# Nanobody variants against ANT(9)

The target was ANT(9), a bacterial aminoglycoside nucleotidyltransferase. Its binding site comprised an extended N-terminal segment, the helical stretch after it, and a neighbouring helix and loop.

Target sequence: MGPKATEVIEPVPMTDIRKAIKESLPGLIASINGDERNVILTLARMWLTASTGEIRSKDLAAEWAIPQLPDEHATLLNKAREAYLGECVDKWEGMESEVAELVNHMKKSIESSLNIQLPFRIV

Starting nanobody: EVQLVESGGGLVQPGGSLTLSCAASGFTAYKNLGAWYRQAPGKKRELVAFIIDNWIIFYMDSVKGRFTISRDNAKNSVYLQMNSLRAEDTAVYYCAADLEGKRGQSWGQGTLVTVSS

Predicted structure:
Amino acid sequence: MGPKATEVIEPVPMTDIRKAIKESLPGLIASINGDERNVILTLARMWLTASTGEIRSKDLAAEWAIPQLPDEHATLLNKAREAYLGECVDKWEGMESEVAELVNHMKKSIESSLNIQLPFRIV
Amino acid sequence: EVQLVESGGGLVQPGGSLTLSCAASGFTAYKNLGAWYRQAPGKKRELVAFIIDNWIIFYMDSVKGRFTISRDNAKNSVYLQMNSLRAEDTAVYYCAADLEGKRGQSWGQGTLVTVSS
Repeated sequence: MGPKATEVIEPVPMTDIRKAIKESLPGLIASINGDERNVILTLARMWLTASTGEIRSKDLAAEWAIPQLPDEHATLLNKAREAYLGECVDKWEGMESEVAELVNHMKKSIESSLNIQLPFRIV
Repeated sequence: EVQLVESGGGLVQPGGSLTLSCAASGFTAYKNLGAWYRQAPGKKRELVAFIIDNWIIFYMDSVKGRFTISRDNAKNSVYLQMNSLRAEDTAVYYCAADLEGKRGQSWGQGTLVTVSS
């Protein structure tokens, strides 16, 4: 007998993914110190998924996000991507302000893509 | 040809615990997402939990607080720790994942969990 004709094995529903992104975002951002590369790249993944519905690896999500950022933010996101790929040093000392600005920009972009207006407006 | 192998299913009493494992075989590695689904006899397959990057985690409402999903990229594995099991958790549990070099989601053959006195 063939596969169940009426049972579609759905991919993970986008409504559940969007809920997971929304619920995970504050905790992720709060963990930035000492985990900058991972937080930055996970934000890029969240942004891509909230915007496009696709789930891509950290490096591909960064590649997607970089052209959409101002140059200073794009440079920092690309540093995270290169560090993930083993192409540069994963050190962030002295960049706390720039990282915070990038994180805030990506947070706002994610919240906008989720069509959720709450804390985004008080930044 | 299945590239994901579930294990850890079995018979357990209500209130008991089981740990399910899902390992990617061969050279294939988890790319983005690991998920667990379950299907009870005569019911639709339903999403139980998923994990992306150890940070983007979802649980269906009925398992929140009882189940924990995790992944270990070094072992190419995703886990589902199931505690405080109930009769309604009885199902075949399937893992699904994005795997390197594969398009779309890959699926395992399933592992049976029976919660019964």

All structures and binding outcomes here were predicted, and none was measured. Each design was made from, and compared with, the best one so far (the baseline). Numbering is sequential along each chain, with no antibody scheme, and residues belong to the binder unless marked as the target's.

## CDR3 and CDR2

The first mutation was Gln105 to Ile, in CDR3, where the glutamine grazed target Pro11 and Val12. Relative to the starting baseline, it was likely neutral for binding and was not kept. The isoleucine rested on target Pro11, as did Tyr37, and Asp53 gained a hydrogen bond to target Thr42, but these contacts apparently added little.

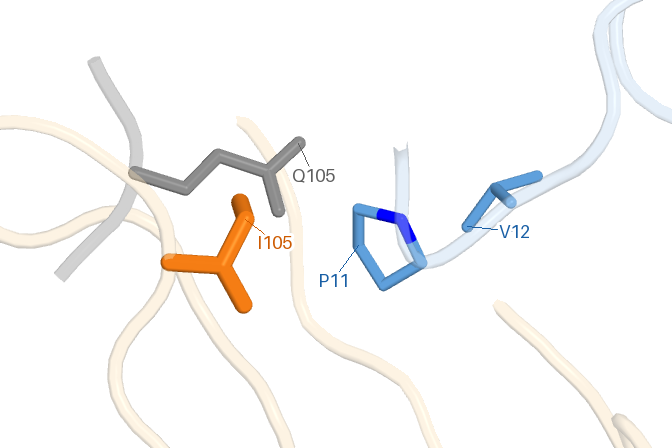
Gln105 to Ile, with the old side chain in gray, the new one in orange, and target Pro11 and Val12 in blue. Only one of the repeated predictions is pictured each time, with dashes for its possible hydrogen bonds; the text follows the consensus of the predictions, so the two can differ.

Ile52, which lay against target Ile55 from CDR2, was changed to Leu. Carrying this mutation, the nanobody was probably a weaker binder than the baseline. It could not be placed reliably on the target, so a need for isoleucine's particular branching remained a guess.

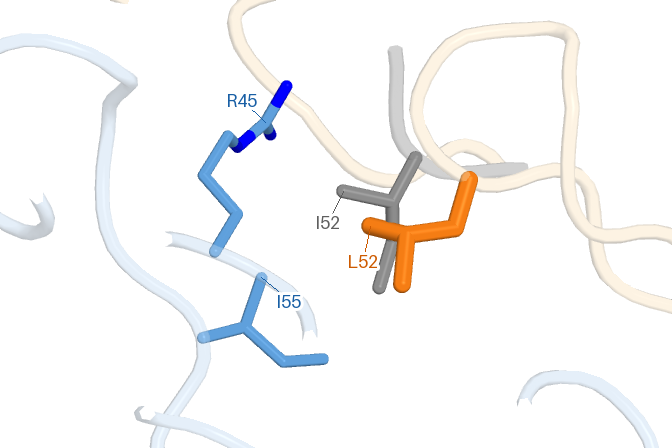
Ile52 to Leu, shown with target Arg45 and Ile55.

Asp98 to Phe replaced a CDR3 residue that only brushed target Ile55. Following this mutation, the nanobody was predicted to bind more tightly, and it became the baseline. The ring settled on target Val12, Tyr37 met target Ile9, and Glu100 hydrogen-bonded to the backbone of target Ser57, although Ile52 left target Ile55. An aromatic ring plausibly suited this nonpolar patch better than a carboxylate, which is costly to remove from water.

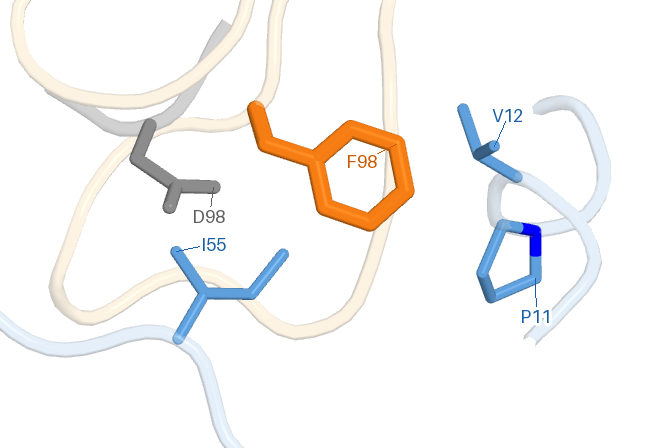
Asp98 to Phe, shown with target Pro11, Val12 and Ile55.

Phe58 to Gly removed a CDR2 ring that leaned on target Asp16. The computed consequence for complex formation was a gain, and the mutation was carried forward. Glycine made no stable contact, but Trp55 now reached target Thr42. Losing the side chain may have let CDR2 seat more comfortably.

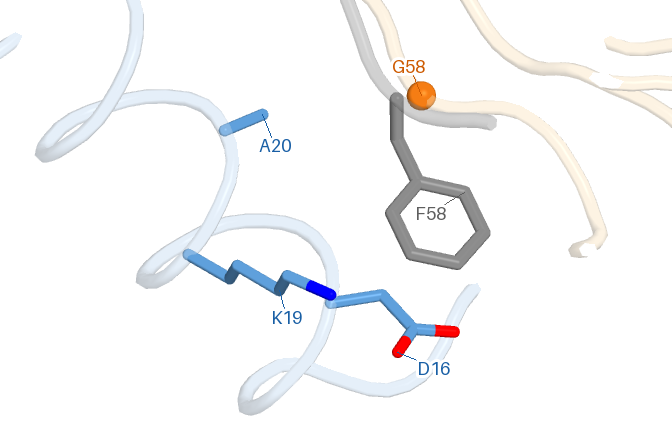
Phe58 to Gly, near target Asp16, Lys19 and Ala20.

Gly104 to Leu added a side chain at a CDR3 position with no lasting target contact. It was likely beneficial for binding and joined Phe98 and Gly58 in the baseline. The leucine only skimmed target Ile9, while Phe98 left target Val12 and Glu100 lost its packing on target Arg56 and its bond to target Ser57. The contacts did not readily explain the gain.

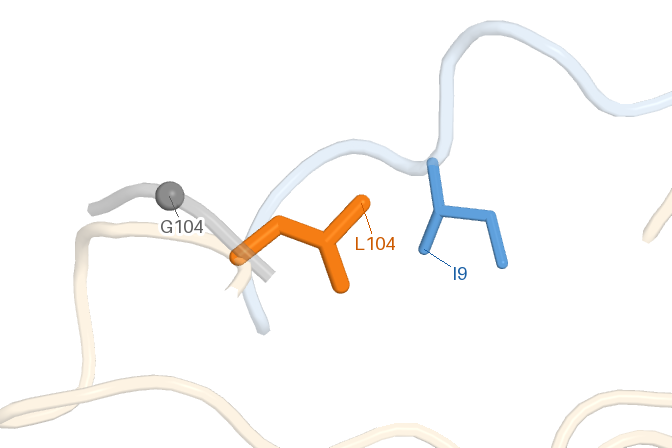
Gly104 to Leu beside target Ile9, with the old binder laid onto the new pose.

## Opposite the target's helices and inner loop

Gly58, in marginal contact with target Ala20 in this baseline, was changed to Ser. With serine there, the nanobody was probably a weaker binder. The new residue touched the same alanine just as lightly, and Gln105 picked up target Ile9. The position may have needed the space or backbone freedom that glycine allows.

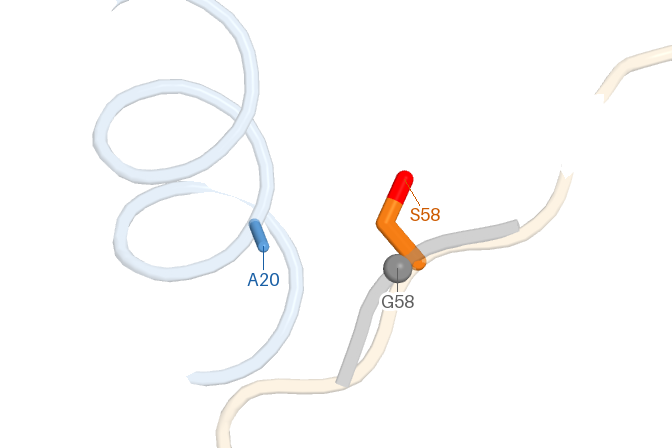
Gly58 to Ser, beside target Ala20.

Trp55 to Met altered a CDR2 residue that spread across target Gly27, Leu28, Ser31 and Thr42 and made a backbone hydrogen bond to target Ser24. After this mutation, binding was expected to be less tight. Methionine kept the hydrogen bond but packed only against target Leu28, while Glu100 regained target Arg56. A slim, flexible chain presumably could not cover the surface that the broad indole had.

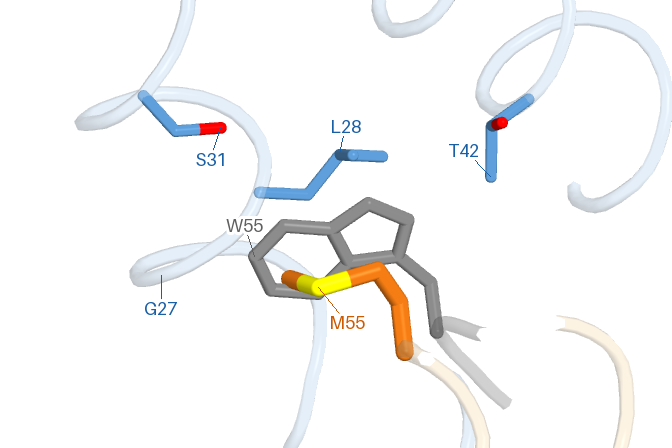
Trp55 to Met, among target Gly27, Leu28, Ser31 and Thr42.

Glu100 to Phe changed a CDR3 residue at the fringe of target Ile55 and Arg56. The predicted result for complex formation was a large loss. The ring made only glancing contact with target Arg56 and Ser57. It probably gave up a useful negative charge near the arginine and buried little in return.

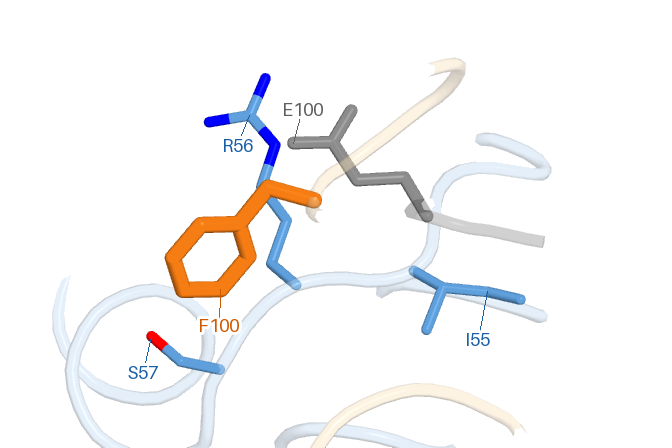
Glu100 to Phe, shown with target Ile55, Arg56 and Ser57.

Gly58 to Ala added a methyl group where glycine had just reached target Ala20. Relative to the baseline, it was likely very detrimental to binding. Alanine grazed target Asp16 and Ala20, and Phe98 came away from target Pro11. Even a small side chain seemed to disturb the fit, though the contacts did not show why alanine cost more than serine.

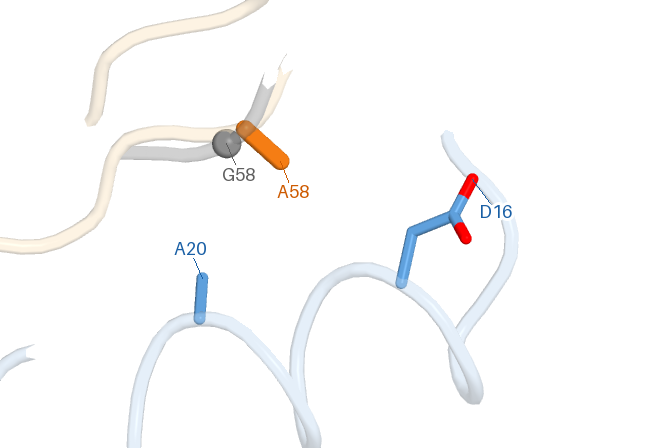
Gly58 to Ala, near target Asp16 and Ala20.

Glu100, with its light touch on target Ile55 and Arg56, was next changed to Val. Carrying valine, the nanobody was probably a far weaker binder than the baseline. The new side chain did pack against target Arg56 and Ser57, which suggested that closer contact could not make up for the missing charge.

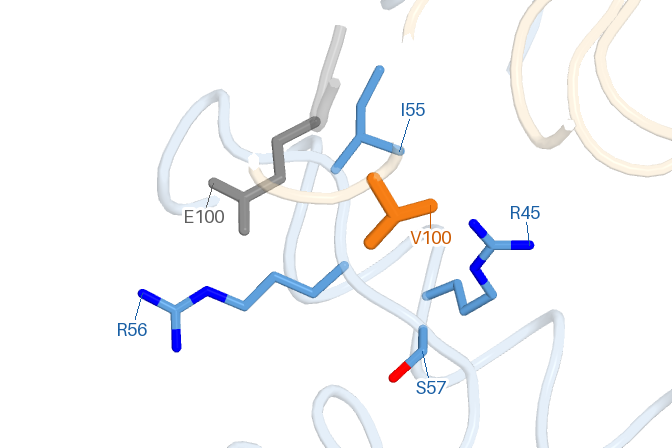
Glu100 to Val, shown with target Arg45, Ile55, Arg56 and Ser57.

Glu100 to Ile replaced the same glutamate beside target Ile55 and Arg56. Following this mutation, the nanobody was predicted to bind less tightly. Isoleucine brushed both residues and target Ser57, and Phe98 returned to target Val12. Loss of the carboxylate was again the likely cost, perhaps softened by that regained contact.

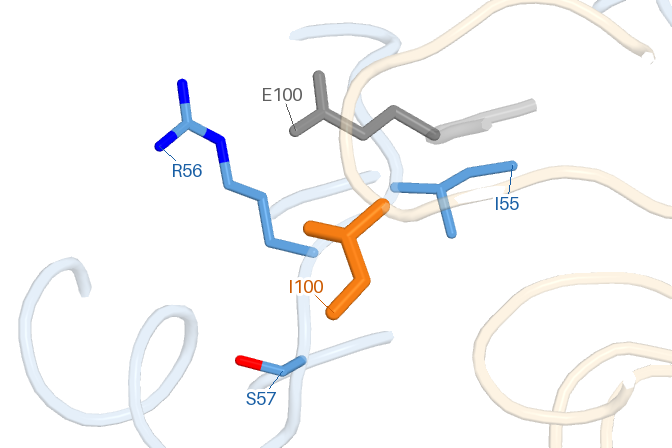
Glu100 to Ile, near target Ile55, Arg56 and Ser57.

## The patch around target Val12, and CDR1

Phe50 to Arg changed a CDR2 ring nestled among target Val12, Asp16, Ile17 and Ala20. The modelled effect on complex formation was a large loss. No dependable pose emerged. Although target Asp16 offered a possible partner, the patch was mostly nonpolar and probably a poor place to bury a charge.

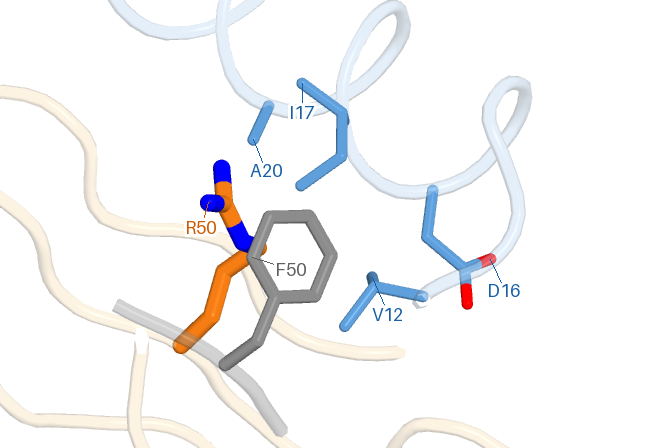
Phe50 to Arg, shown with target Val12, Asp16, Ile17 and Ala20.

Gly58 to Val put a branched side chain where glycine had skimmed target Ala20. It was likely to be highly detrimental to binding. Valine pressed on target Asp16 and the pose shifted, pulling Leu33 off target Val12 and Phe50 off target Asp16 and Ala20. A side chain here appeared to interfere with the seating of its neighbours.

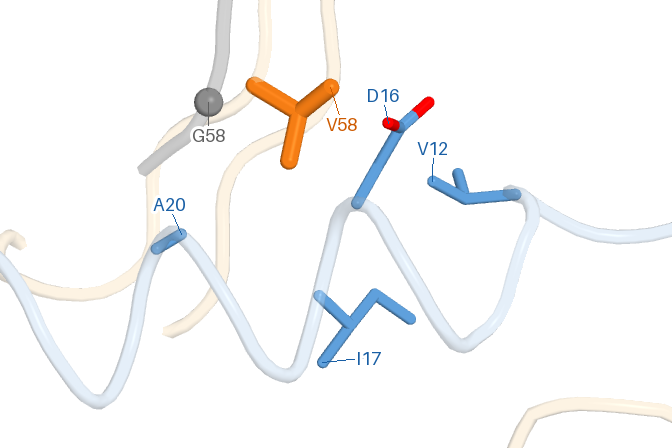
Gly58 to Val, shown with target Val12, Asp16, Ile17 and Ala20.

In CDR1, Leu33 sat against target Val12 and was changed to Tyr. With this mutation, the nanobody was probably a weaker binder than the baseline. Tyrosine kept that contact and added target Ile55, so the contacts alone did not account for the result. The larger, more polar residue may have fitted less well.

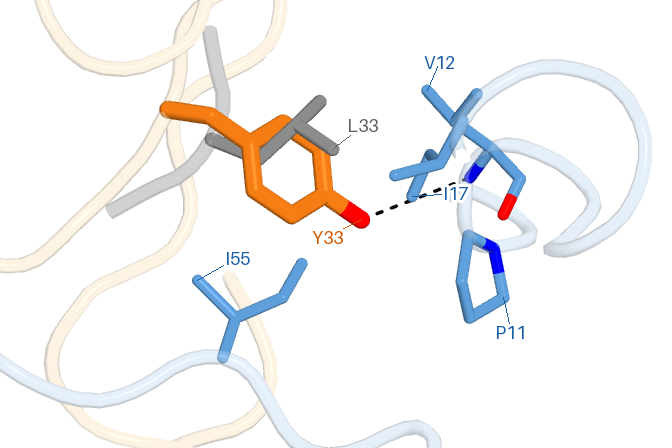
Leu33 to Tyr, among target Pro11, Val12, Ile17 and Ile55.

Tyr30 to Arg changed a CDR1 residue with no consistent target contact. Afterwards, the nanobody was expected to bind less tightly. Arginine found no partner either. Glu100 gained packing on target Arg56 and Ser57 and a hydrogen bond to the latter's backbone, but Leu33 lost target Val12. The effect was presumably indirect, perhaps through the shape of CDR1.

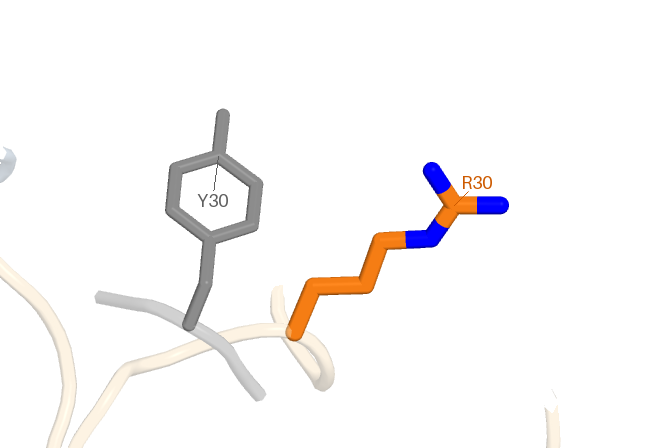
Tyr30 to Arg, with the old binder laid onto the new pose and no target residue near enough to draw.

Phe50 to Val shortened the side chain that spanned target Val12, Asp16, Ile17 and Ala20. The predicted consequence for complex formation was a large loss. Valine scarcely reached target Val12 and Ala20, while Leu33 lost target Val12 and Tyr37 lost target Ile9. Together with the arginine design, this suggested that the position needed both bulk and nonpolar character.

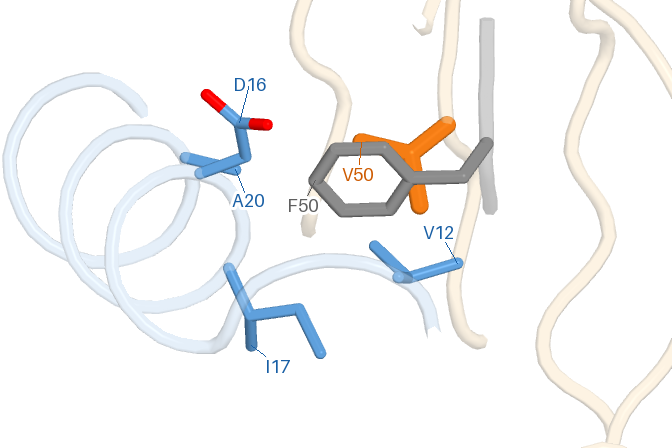
Phe50 to Val, shown with target Val12, Asp16, Ile17 and Ala20.

## The whole interface

The best design combined Asp98 to Phe, Phe58 to Gly and Gly104 to Leu. It was predicted to bind far better than the starting nanobody, with moderate confidence in the modelled interface.

Final sequence: EVQLVESGGGLVQPGGSLTLSCAASGFTAYKNLGAWYRQAPGKKRELVAFIIDNWIIGYMDSVKGRFTISRDNAKNSVYLQMNSLRAEDTAVYYCAAFLEGKRLQSWGQGTLVTVSS

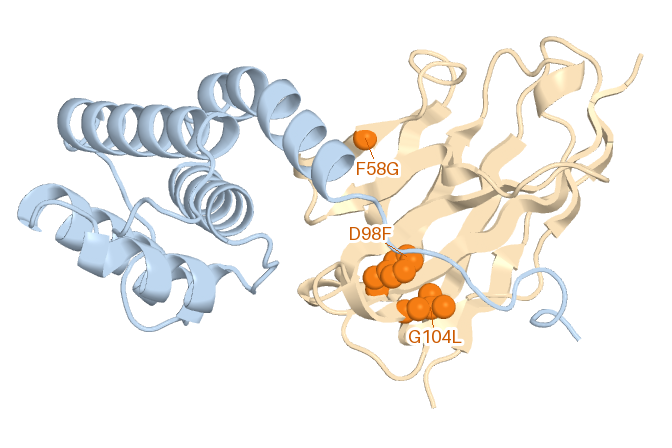
The final complex, with the target in pale blue, the binder in pale orange, and the side chains that differ from the start as orange spheres.

The predictions favored large aromatic side chains against the target's helices: Phe50 by target Ile17 and Ala20, and Trp55 over target Gly27, Leu28, Ser31 and Thr42. Nearby, Ile56 lay on target Ala20, Ile21 and Met46, Ile52 met target Ile55, and Asp53 formed a salt bridge with target Arg45.

Along the target's N-terminal segment, they favored nonpolar residues: Leu33 on target Val12, Phe98 on target Glu10 and Pro11, and Leu104 near target Ile9. The binder's framework residues Tyr37, Arg45 and Trp107, which were not varied, also gathered on target Ile9, and the first two hydrogen-bonded to the target's backbone.

Glycine was preferred at binder position 58 over every alternative tried, and glutamate at 100, near target Arg56, over every hydrophobic replacement. The predictions argued against shrinking or charging Phe50, trimming Trp55, putting Tyr at 33 or Arg at 30, and even exchanging Ile52 for Leu. Added contacts alone were a poor guide to predicted binding.